Biochemist: Our target is a TnsA endonuclease N-terminal domain-containing protein from Rhodobacterales, possibly just one domain of it.

Its sequence is: MSYPFQQEGIRLPEPSLANRDVAAASKGHFTGHAVLGDGPGRIVQLESHHELQFCLCLAARPETGEIYEQVSFEWHDADGELHPHYFDFVVVQTDGAVIAYSVRPTYGVSDEFFEEMCRISDQARKAGFVADVRLLTEEDLDPVELFNAELLHSVREEDPEADEAARKAVRGMQGIETLEVLRDRAGCGAMGFRALIRLIRSRHLQLVSHERISPKSQVFKREQV

The starting design, a 63-residue minibinder, is: QKEYYPYIIYYFEDDDGTYYKVSLEDGTMVEIVVTDDGIEVESSSDDEIEAEVDEDGEIRVRR

Structure prediction before any mutation:
Amino acid sequence: MSYPFQQEGIRLPEPSLANRDVAAASKGHFTGHAVLGDGPGRIVQLESHHELQFCLCLAARPETGEIYEQVSFEWHDADGELHPHYFDFVVVQTDGAVIAYSVRPTYGVSDEFFEEMCRISDQARKAGFVADVRLLTEEDLDPVELFNAELLHSVREEDPEADEAARKAVRGMQGIETLEVLRDRAGCGAMGFRALIRLIRSRHLQLVSHERISPKSQVFKREQV
Amino acid sequence: QKEYYPYIIYYFEDDDGTYYKVSLEDGTMVEIVVTDDGIEVESSSDDEIEAEVDEDGEIRVRR
């Protein structure tokens, strides 16, 4: 599915990365991919471990609607020459805002790189290509968000029996309960615990606190409008 | 000790080795690093955890 805007008509090209297994590490560089289930497999080849981590974090955020990787934008340098730039991610938020992200380790953020990104950002915003351009470094990784995003990714494959048991357990909730109490109510052991985490992933349950998901975590049922 | 097949979150490779991040049934995270020198395991719990990765890439964990 293509991004709704192209640069010339405020429309981005379709993602160039295909879903496929990563063959091997090359040239002393990271080679990563999604290895789980039938879910969206748009994360096939990423240039760094941080890009994989941020992809999972972005995908787990409540404001995220669609994610596209390796999105091109043509920009003019100071001499007026045209160049392509590739954003690591472009996120279409549920409110319709479009945000571009570039992932870079702090040691790679030179003055020259930063000035170039500012020029690209200014042009992309003025063209209506994105509402904002954001730079992500390892300092922007929240360990709690990352832990939870990784766990949410691990449970994405459905289990109809466990999912039904978890839904029944949640329908009986009164206020705030721990995941371990809900798991025991569902009666499916580990599969019930994973199904409850899937209900967090689908936003039918919400954590009370910003904390790593565990059996002790307190949750409440979200109202769906 | 019991043996488990953990849930794979992801894996990646670099010049030094192959890195797996996996979860156990209770949400415990385990990092497994396979190098020429062997297998190293780090866990989010205090339990002693051992891991094996076979030639086909299948992971077994003992807790």
């Amino acid at each position: 599915m293509s991004y709704p805007f192209q640069q010339e008509g405020i429309r981005l090209p379709e993602p160039s990365l295909a879903n496929r297994d990563v063959a091997a590490a090359s040239k002393g560089h990271f080679t990563g991919h999604a290895v789980l289930g039938d879910g969206p497999g748009r994360i096939v080849q990423l240039e760094s471990h941080h890009e994989l981590q941020f992809c999972l974090c972005l995908a787990a955020r409540p404001e995220t609607g669609e994610i596209y990787e390796q999105v091109s934008f043509e920009w003019h340098d100071a001499d007026g020459e045209l160049h392509p730039h590739y954003f690591d991610f472009v996120v279409v938020q549920t409110d319709g805002a479009v945000i571009a992200y570039s992932v870079r380790p702090t040691y790679g953020v030179s003055d020259e790189f930063f000035e170039e990104m500012c020029r690209i950002s200014d042009q992309a915003r003025k063209a209506g290509f994105v509402a904002d351009v954001r730079l992500l470094t390892e300092e922007d990784l929240d360990p709690v968000e990352l832990f939870n995003a990784e766990l949410l990714h691990s449970v994405r494959e459905e289990d109809p029996e466990a999912d039904e048991a978890a839904r029944k357990a949640v329908r009986g909730m009164q206020g705030i309960e721990t995941l371990e109490v809900l798991r025991d109510r569902a009666g499916c052991g580990a599969m019930g615990f994973r199904a409850l985490i899937r209900l967090i992933r689908s936003r039918h349950l919400q954590l009370v606190s910003h904390e790593r998901i565990s059996p002790k975590s307190q949750v409440f049922k979200r109202e769906q409008v | 000790q019991k043996e488990y097949y953990p849930y794979i979150i992801y894996y990646f490779e670099d010049d030094d080795g192959t890195y797996y991040k996996v979860s156990l049934e209770d949400g415990t995270m385990v990092e497994i690093v396979v190098t020429d020198d062997g297998i190293e395991v780090e866990s989010s719990s205090d339990d002693e955890i051992e891991a094996e990765v076979d030639e086909d890439g299948e992971i077994r964990v003992r807790r």

What does the site look like?

Structural biologist: Much of it is helical. The target presents His49, Leu52 and Leu56 in one stretch, Phe147, Glu150, Leu151, His153 and Ser154 in another, and Ala190 and Arg194 in a third, along with a loop carrying Phe30 and Thr31. The binder meets them mainly through its strands. All the structures and outcomes we discuss are computed predictions, untested by experiment.

Biochemist: Would M29Y, in the binder's fourth strand, hurt how it sticks to the target?

Structural biologist: Yes, it's predicted to hurt. The binder's Met29 lies against the target's Phe147, Glu150 and Leu151. With tyrosine there, the binder cannot be placed reliably, so I can only infer that a rigid, bulky ring fits this largely hydrophobic patch poorly. The starting design remains the current lead.

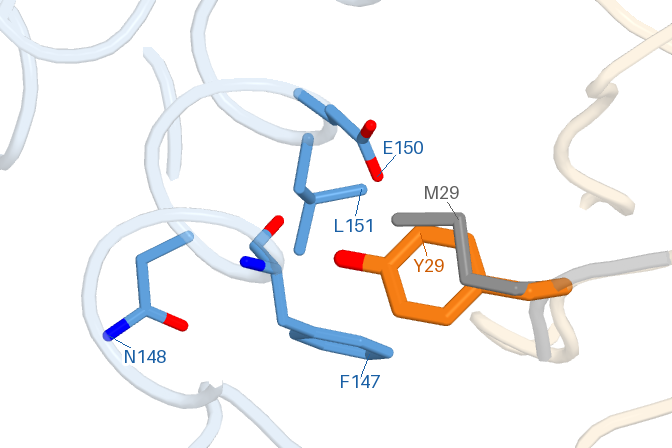
M29Y overlaid on the earlier pose near target Phe147, Glu150 and Leu151, with the old side chain gray, the new one orange and target residues blue. Throughout, dashed lines are the polar contacts of just the one model drawn; the text counts only contacts that most of the models share.

Biochemist: Is the G27R variant going to bind the target worse?

Structural biologist: Yes, it's expected to bind worse. The binder's Gly27, also in the fourth strand, just grazes the target's Phe147, Leu151 and Phe193. The variant has no dependable pose, perhaps because a long, charged side chain is hard to accommodate among those nonpolar neighbors. Glycine stays.

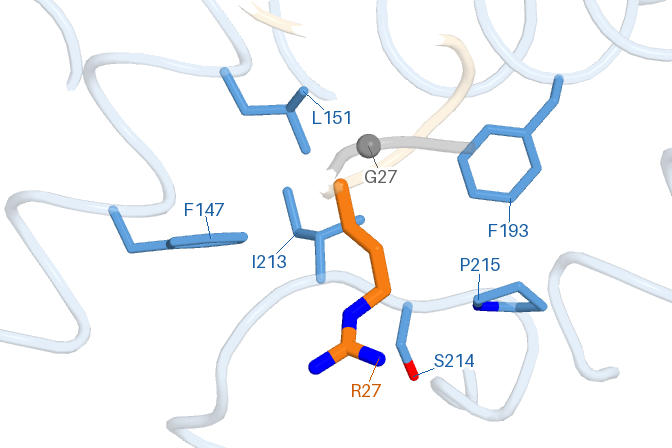
G27R beside target Phe147, Leu151 and Phe193.

Biochemist: How would binding shift if the binder took on M29L?

Structural biologist: It would probably strengthen a great deal. The binder's Leu29 keeps methionine's contacts with the target's Phe147 and Leu151 and drops the one with Glu150. Leucine is branched and less flexible, so it may sit more neatly on the hydrophobic pair without reaching the acid. This variant becomes the current lead.

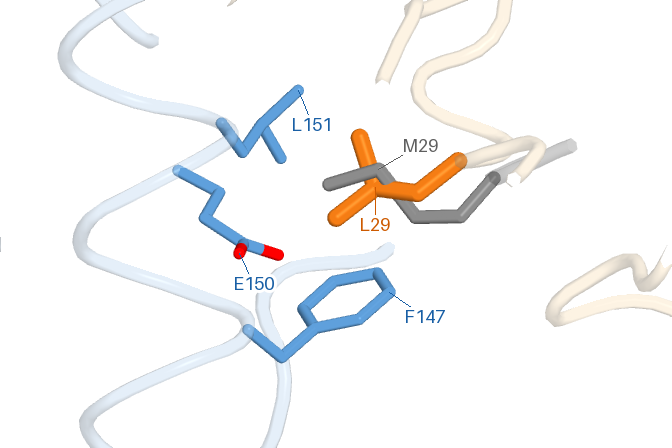
M29L with target Phe147, Glu150 and Leu151.

Biochemist: Does that lead bind better with Y11V?

Structural biologist: Yes, it's predicted to bind better. In the binder's second strand, Tyr11 only brushes the target's Gly32 and His33, and valine brushes just His33. The larger changes are nearby: binder Phe12 gains contacts with target Thr31 and Ser48, and binder Asp14 with target Phe30, while binder Tyr10 loses its hydrogen bond and packing with target Glu150. Valine favors strand geometry and may help this segment settle. The current lead now carries M29L/Y11V.

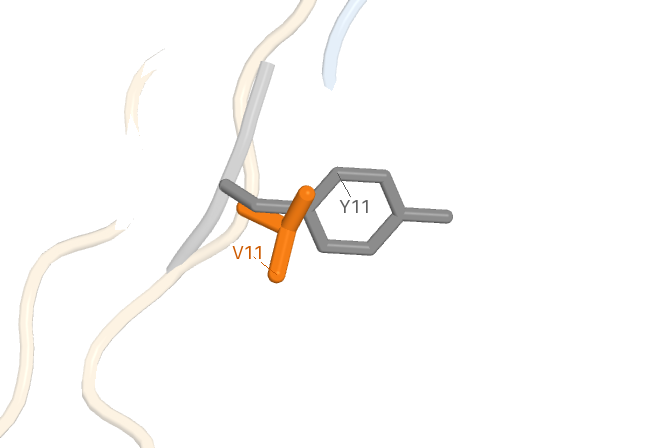
Y11V, with no target residue close enough to be drawn.

Biochemist: Would E25P hurt its hold on the target?

Structural biologist: Yes, the prediction is that it hurts. Glu25, in a binder loop, rests on the target's Ala190. Proline makes only glancing contact with that residue and with target Met191, Phe193 and Arg194. Its shorter reach or constrained backbone could be responsible. The lead keeps Glu25.

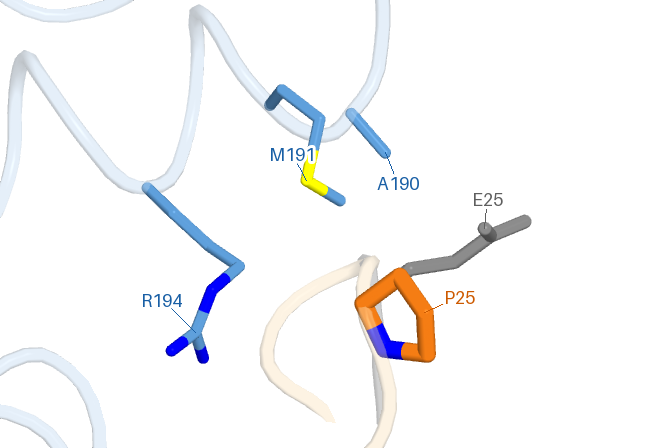
E25P near target Ala190, Met191 and Arg194.

Biochemist: Is the S23L variant going to bind worse?

Structural biologist: Yes, far worse, as modelled. Ser23, in the binder's third strand, hydrogen-bonds to the target's Ser154. Leucine cannot make that bond and needs much more room, and no trustworthy pose emerges. From this variant alone, either the missing bond or crowding could be the cause. Serine is retained.

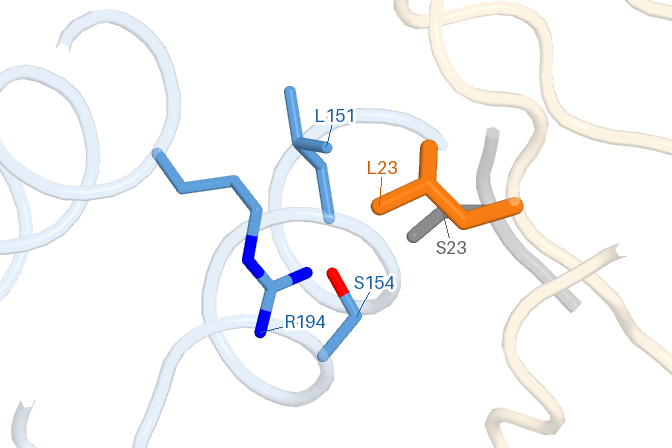
S23L with target Leu151, Ser154 and Arg194.

Biochemist: How would binding shift with S23A instead?

Structural biologist: It's not expected to shift. Alanine also gives up the hydrogen bond, merely skimming the target's Ser154, which suggests that leucine's problem is bulk. There may be compensation too: binder Tyr10 gains a hydrogen bond to target Glu150, and binder Asp15 one to the backbone of target His29, although binder Phe12 leaves target Thr31, Gly32 and Ser48. The current lead is unchanged.

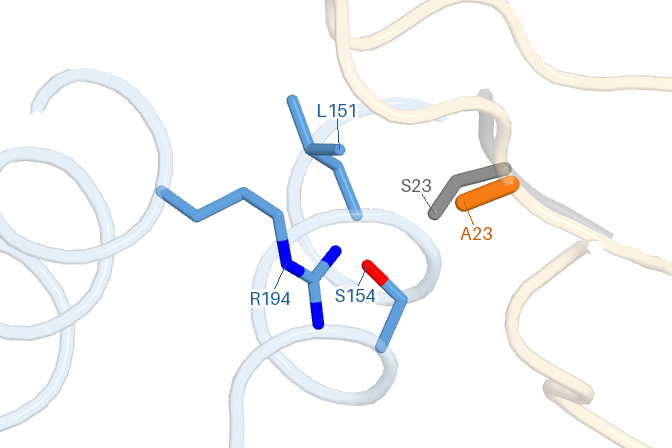
S23A with target Leu151, Ser154 and Arg194.

Biochemist: Does the design bind better with D14L?

Structural biologist: No, it's predicted to be much worse. Asp14, in the binder's second strand, lies against the target's Phe30. Leucine might seem a natural partner for that ring, yet it finds no lasting target contact, and the pose shifts. Binder Phe12 loses target Thr31 and Gly32, while binder Tyr10 regains target Glu150. A polar residue here may help keep the strand aligned, and the lead retains aspartate.

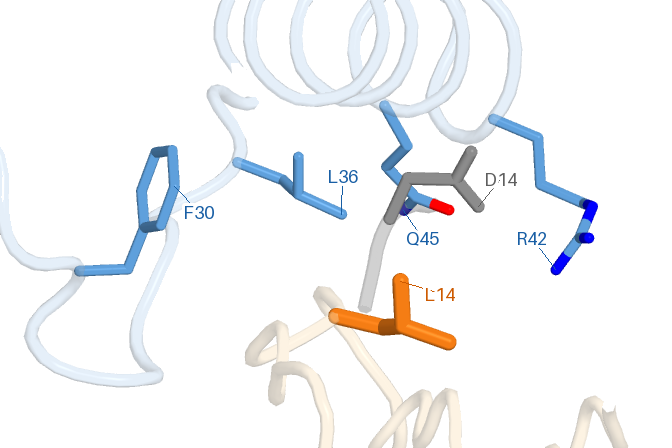
D14L with target Phe30, Leu36, Arg42 and Gln45.

Biochemist: Would D14E hurt how the binder sticks?

Structural biologist: No, the model suggests no real effect. Glutamate trades the contact with target Phe30 for a hydrogen bond to the backbone of target His49, and binder Phe12 picks up target Leu46. Unlike leucine, the longer acid can find a polar partner, which may explain why it is tolerated. It isn't carried forward.

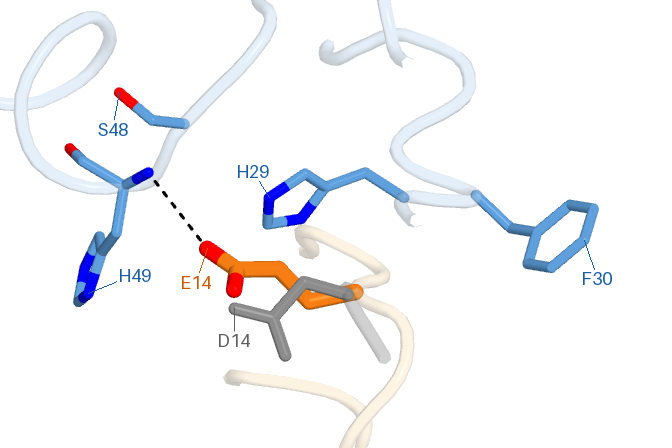
D14E among target His29, Phe30, Ser48 and His49.

Biochemist: Is the L29M variant, which restores methionine, going to bind worse?

Structural biologist: Yes, the computed binding is worse. The binder's Met29 again touches the target's Glu150 as well as Phe147 and Leu151, and binder Ser44 loses its packing against target Phe147. The preference for leucine thus holds with either tyrosine or valine at binder position 11, and Leu29 stays.

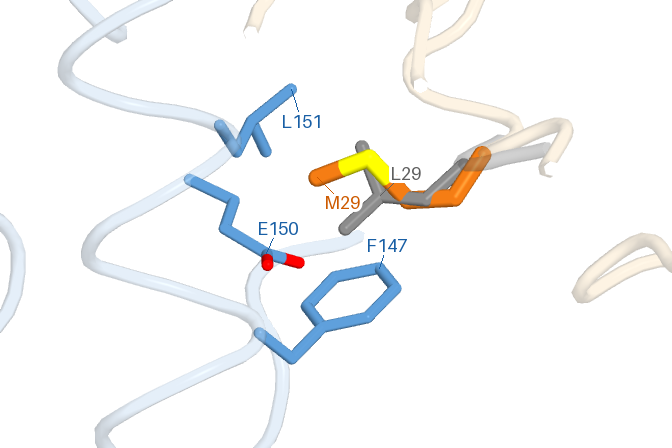
L29M beside target Phe147, Glu150 and Leu151.

Biochemist: How would binding change if the binder took on K21N?

Structural biologist: It would probably stay level, going by the prediction. Lys21, in the binder's third strand, packs against the target's Glu150 and forms a salt bridge with it, whereas asparagine has no persistent target contact. Binder Ile9 also loses target Ser154, and binder Phe12 loses target Thr31 and Gly32. However, binder Tyr10 now touches and hydrogen-bonds to target Glu150, possibly offsetting those losses. The lead keeps lysine.

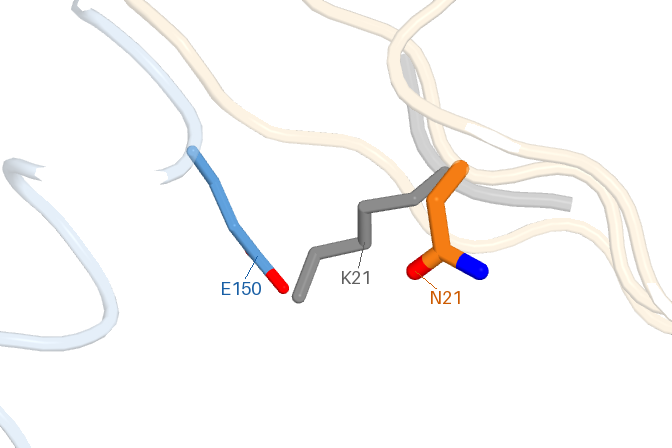
K21N with target Glu150.

Biochemist: Does it bind better with Q1M?

Structural biologist: No, it's modelled as about the same. This is the binder's N-terminal residue, in a loop, and neither glutamine nor methionine engages the target consistently. The extra hydrophobicity apparently has nothing to act on, and the current lead stands.

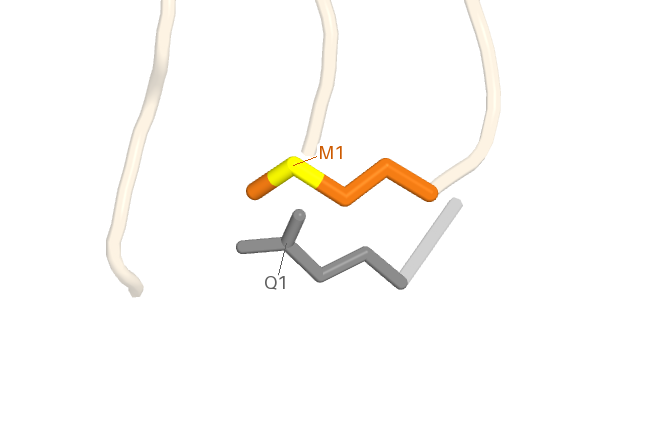
Q1M, with no target residue near enough to appear.

Biochemist: Would D15N weaken the binder's grip?

Structural biologist: No, little effect is expected. Asp15, in a binder loop, lightly touches the target's His29 and Phe30, and asparagine is just as tentative with target Thr31. The charge seems to matter little at this edge of the interface. The substitution is left behind.

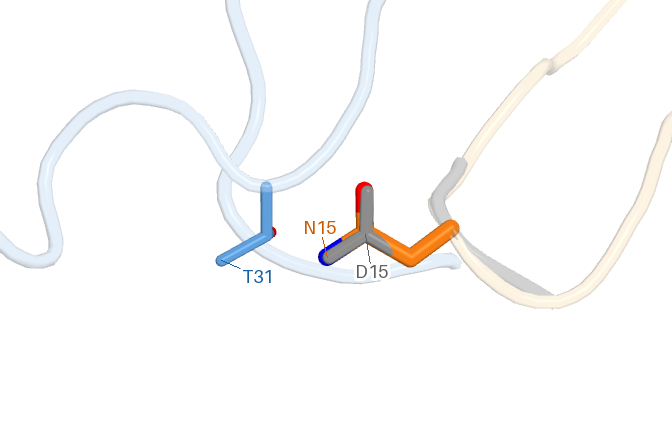
D15N near target Thr31, with the old binder laid onto the new pose.

Biochemist: Is the Y7H variant going to bind worse?

Structural biologist: Yes, far worse in the prediction. Tyr7, in the binder's second strand, lies against the target's Arg194, but so does histidine, so the contacts alone don't explain the drop. Tyrosine's larger, electron-rich ring may simply be a better surface for a positively charged arginine. Tyrosine stays.

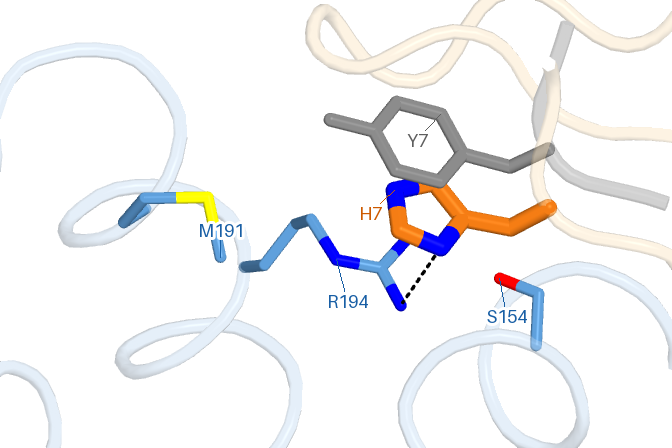
Y7H with target Ser154, Met191 and Arg194.

Biochemist: How would binding shift with the charge reversal E13R?

Structural biologist: No real shift is predicted. In the current lead, Glu13 of the second strand only grazes the target's Phe30 and Thr31, and arginine instead grazes target Leu17. Binder Phe12 loses target Thr31 and binder Asp14 loses target Phe30, evidently at little net cost. The lead keeps glutamate.

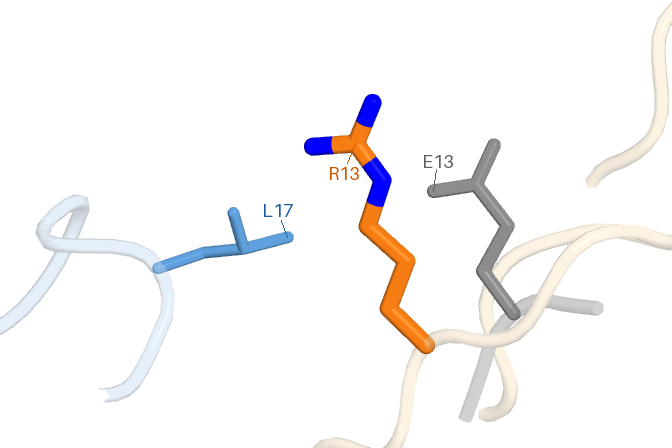
E13R with target Leu17.

Biochemist: Does the binder do better with E13V?

Structural biologist: No, binding is expected to be about the same. Of glutamate's faint contacts with target Phe30 and Thr31, valine keeps only the latter. Acidic, basic and nonpolar residues all fare alike here, suggesting that this side chain contributes little. The current lead is unchanged.

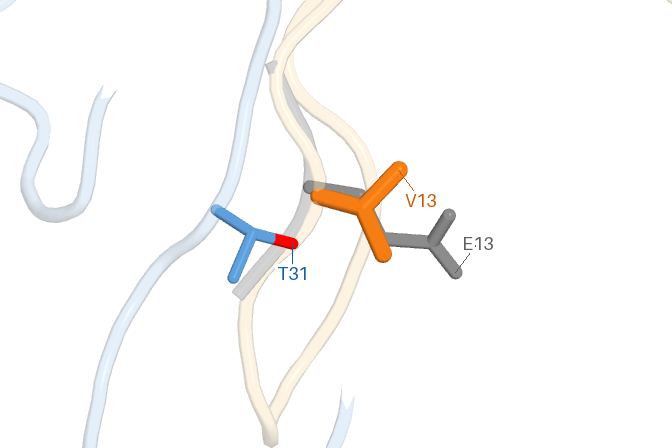
E13V beside target Thr31.

Biochemist: Would I9E hurt how it sticks to the target?

Structural biologist: Yes, it's predicted to hurt badly. Ile9, in the binder's second strand, nestles against the target's Glu150 and Ser154, and its backbone hydrogen-bonds to target His153. The variant cannot be positioned with confidence. Plausibly, glutamate removes nonpolar packing while bringing a negative charge up against target Glu150. Isoleucine stays.

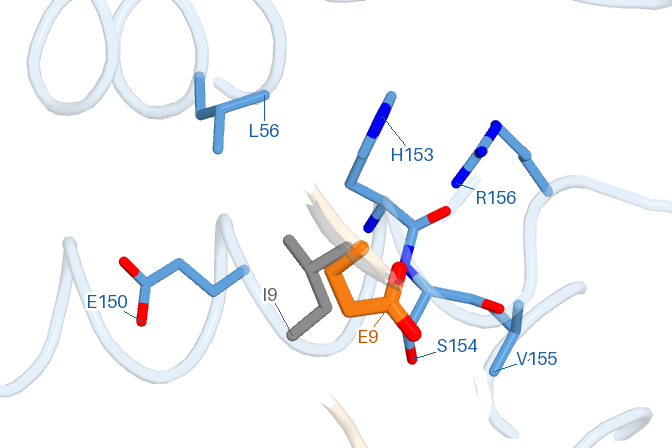
I9E overlaid on the earlier pose, near target Leu56, Glu150, His153 and Ser154.

Biochemist: Is the Y10T variant going to bind worse?

Structural biologist: Yes, a large loss is predicted. Tyr10, next along that binder strand, hydrogen-bonds to the target's His49 and sits against His49, Leu52 and Leu56. Threonine yields no convincing pose. It has a hydroxyl too, but probably lacks the reach and surface to fill the ring's place. The lead keeps Tyr10.

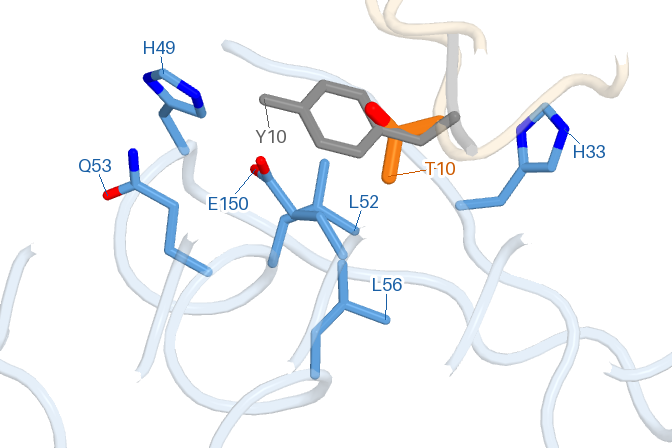
Y10T with target His49, Leu52, Leu56 and Glu150.

Biochemist: Which design comes out best overall?

Structural biologist: The Y11V/M29L variant, which is predicted to bind far better than the starting design and has a confidently modelled interface.

Its sequence is: QKEYYPYIIYVFEDDDGTYYKVSLEDGTLVEIVVTDDGIEVESSSDDEIEAEVDEDGEIRVRR

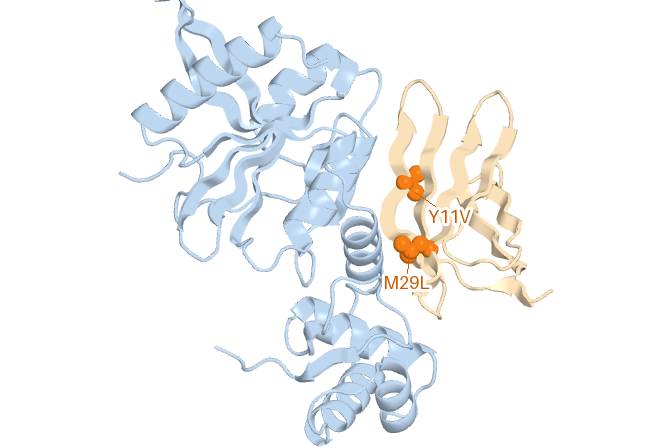
The whole final complex, with the target pale blue, the binder pale orange and the Y11V/M29L side chains as orange spheres.

Biochemist: So what does this target want from a binder?

Structural biologist: The predictions favor an aromatic and hydrophobic second strand: binder Tyr7 against target Arg194, binder Ile9 against target Glu150 and Ser154, and binder Tyr10 reaching target His49, Leu52 and Leu56. Binder Phe12 also lies by target His49 and Leu52, though no variant tests it. Valine is preferred to tyrosine at binder position 11, and leucine to methionine or tyrosine at position 29, facing target Phe147 and Leu151.

Elsewhere on the binder, they favor a small residue at 23, glycine over arginine at 27, and either acid at 14. Positions 1, 13, 15 and 21 tolerate the substitutions tried, even the loss of a salt bridge. They argue against bulk at 23, leucine at 14, proline at 25, an acid at 9, and smaller replacements for the tyrosines at 7 and 10.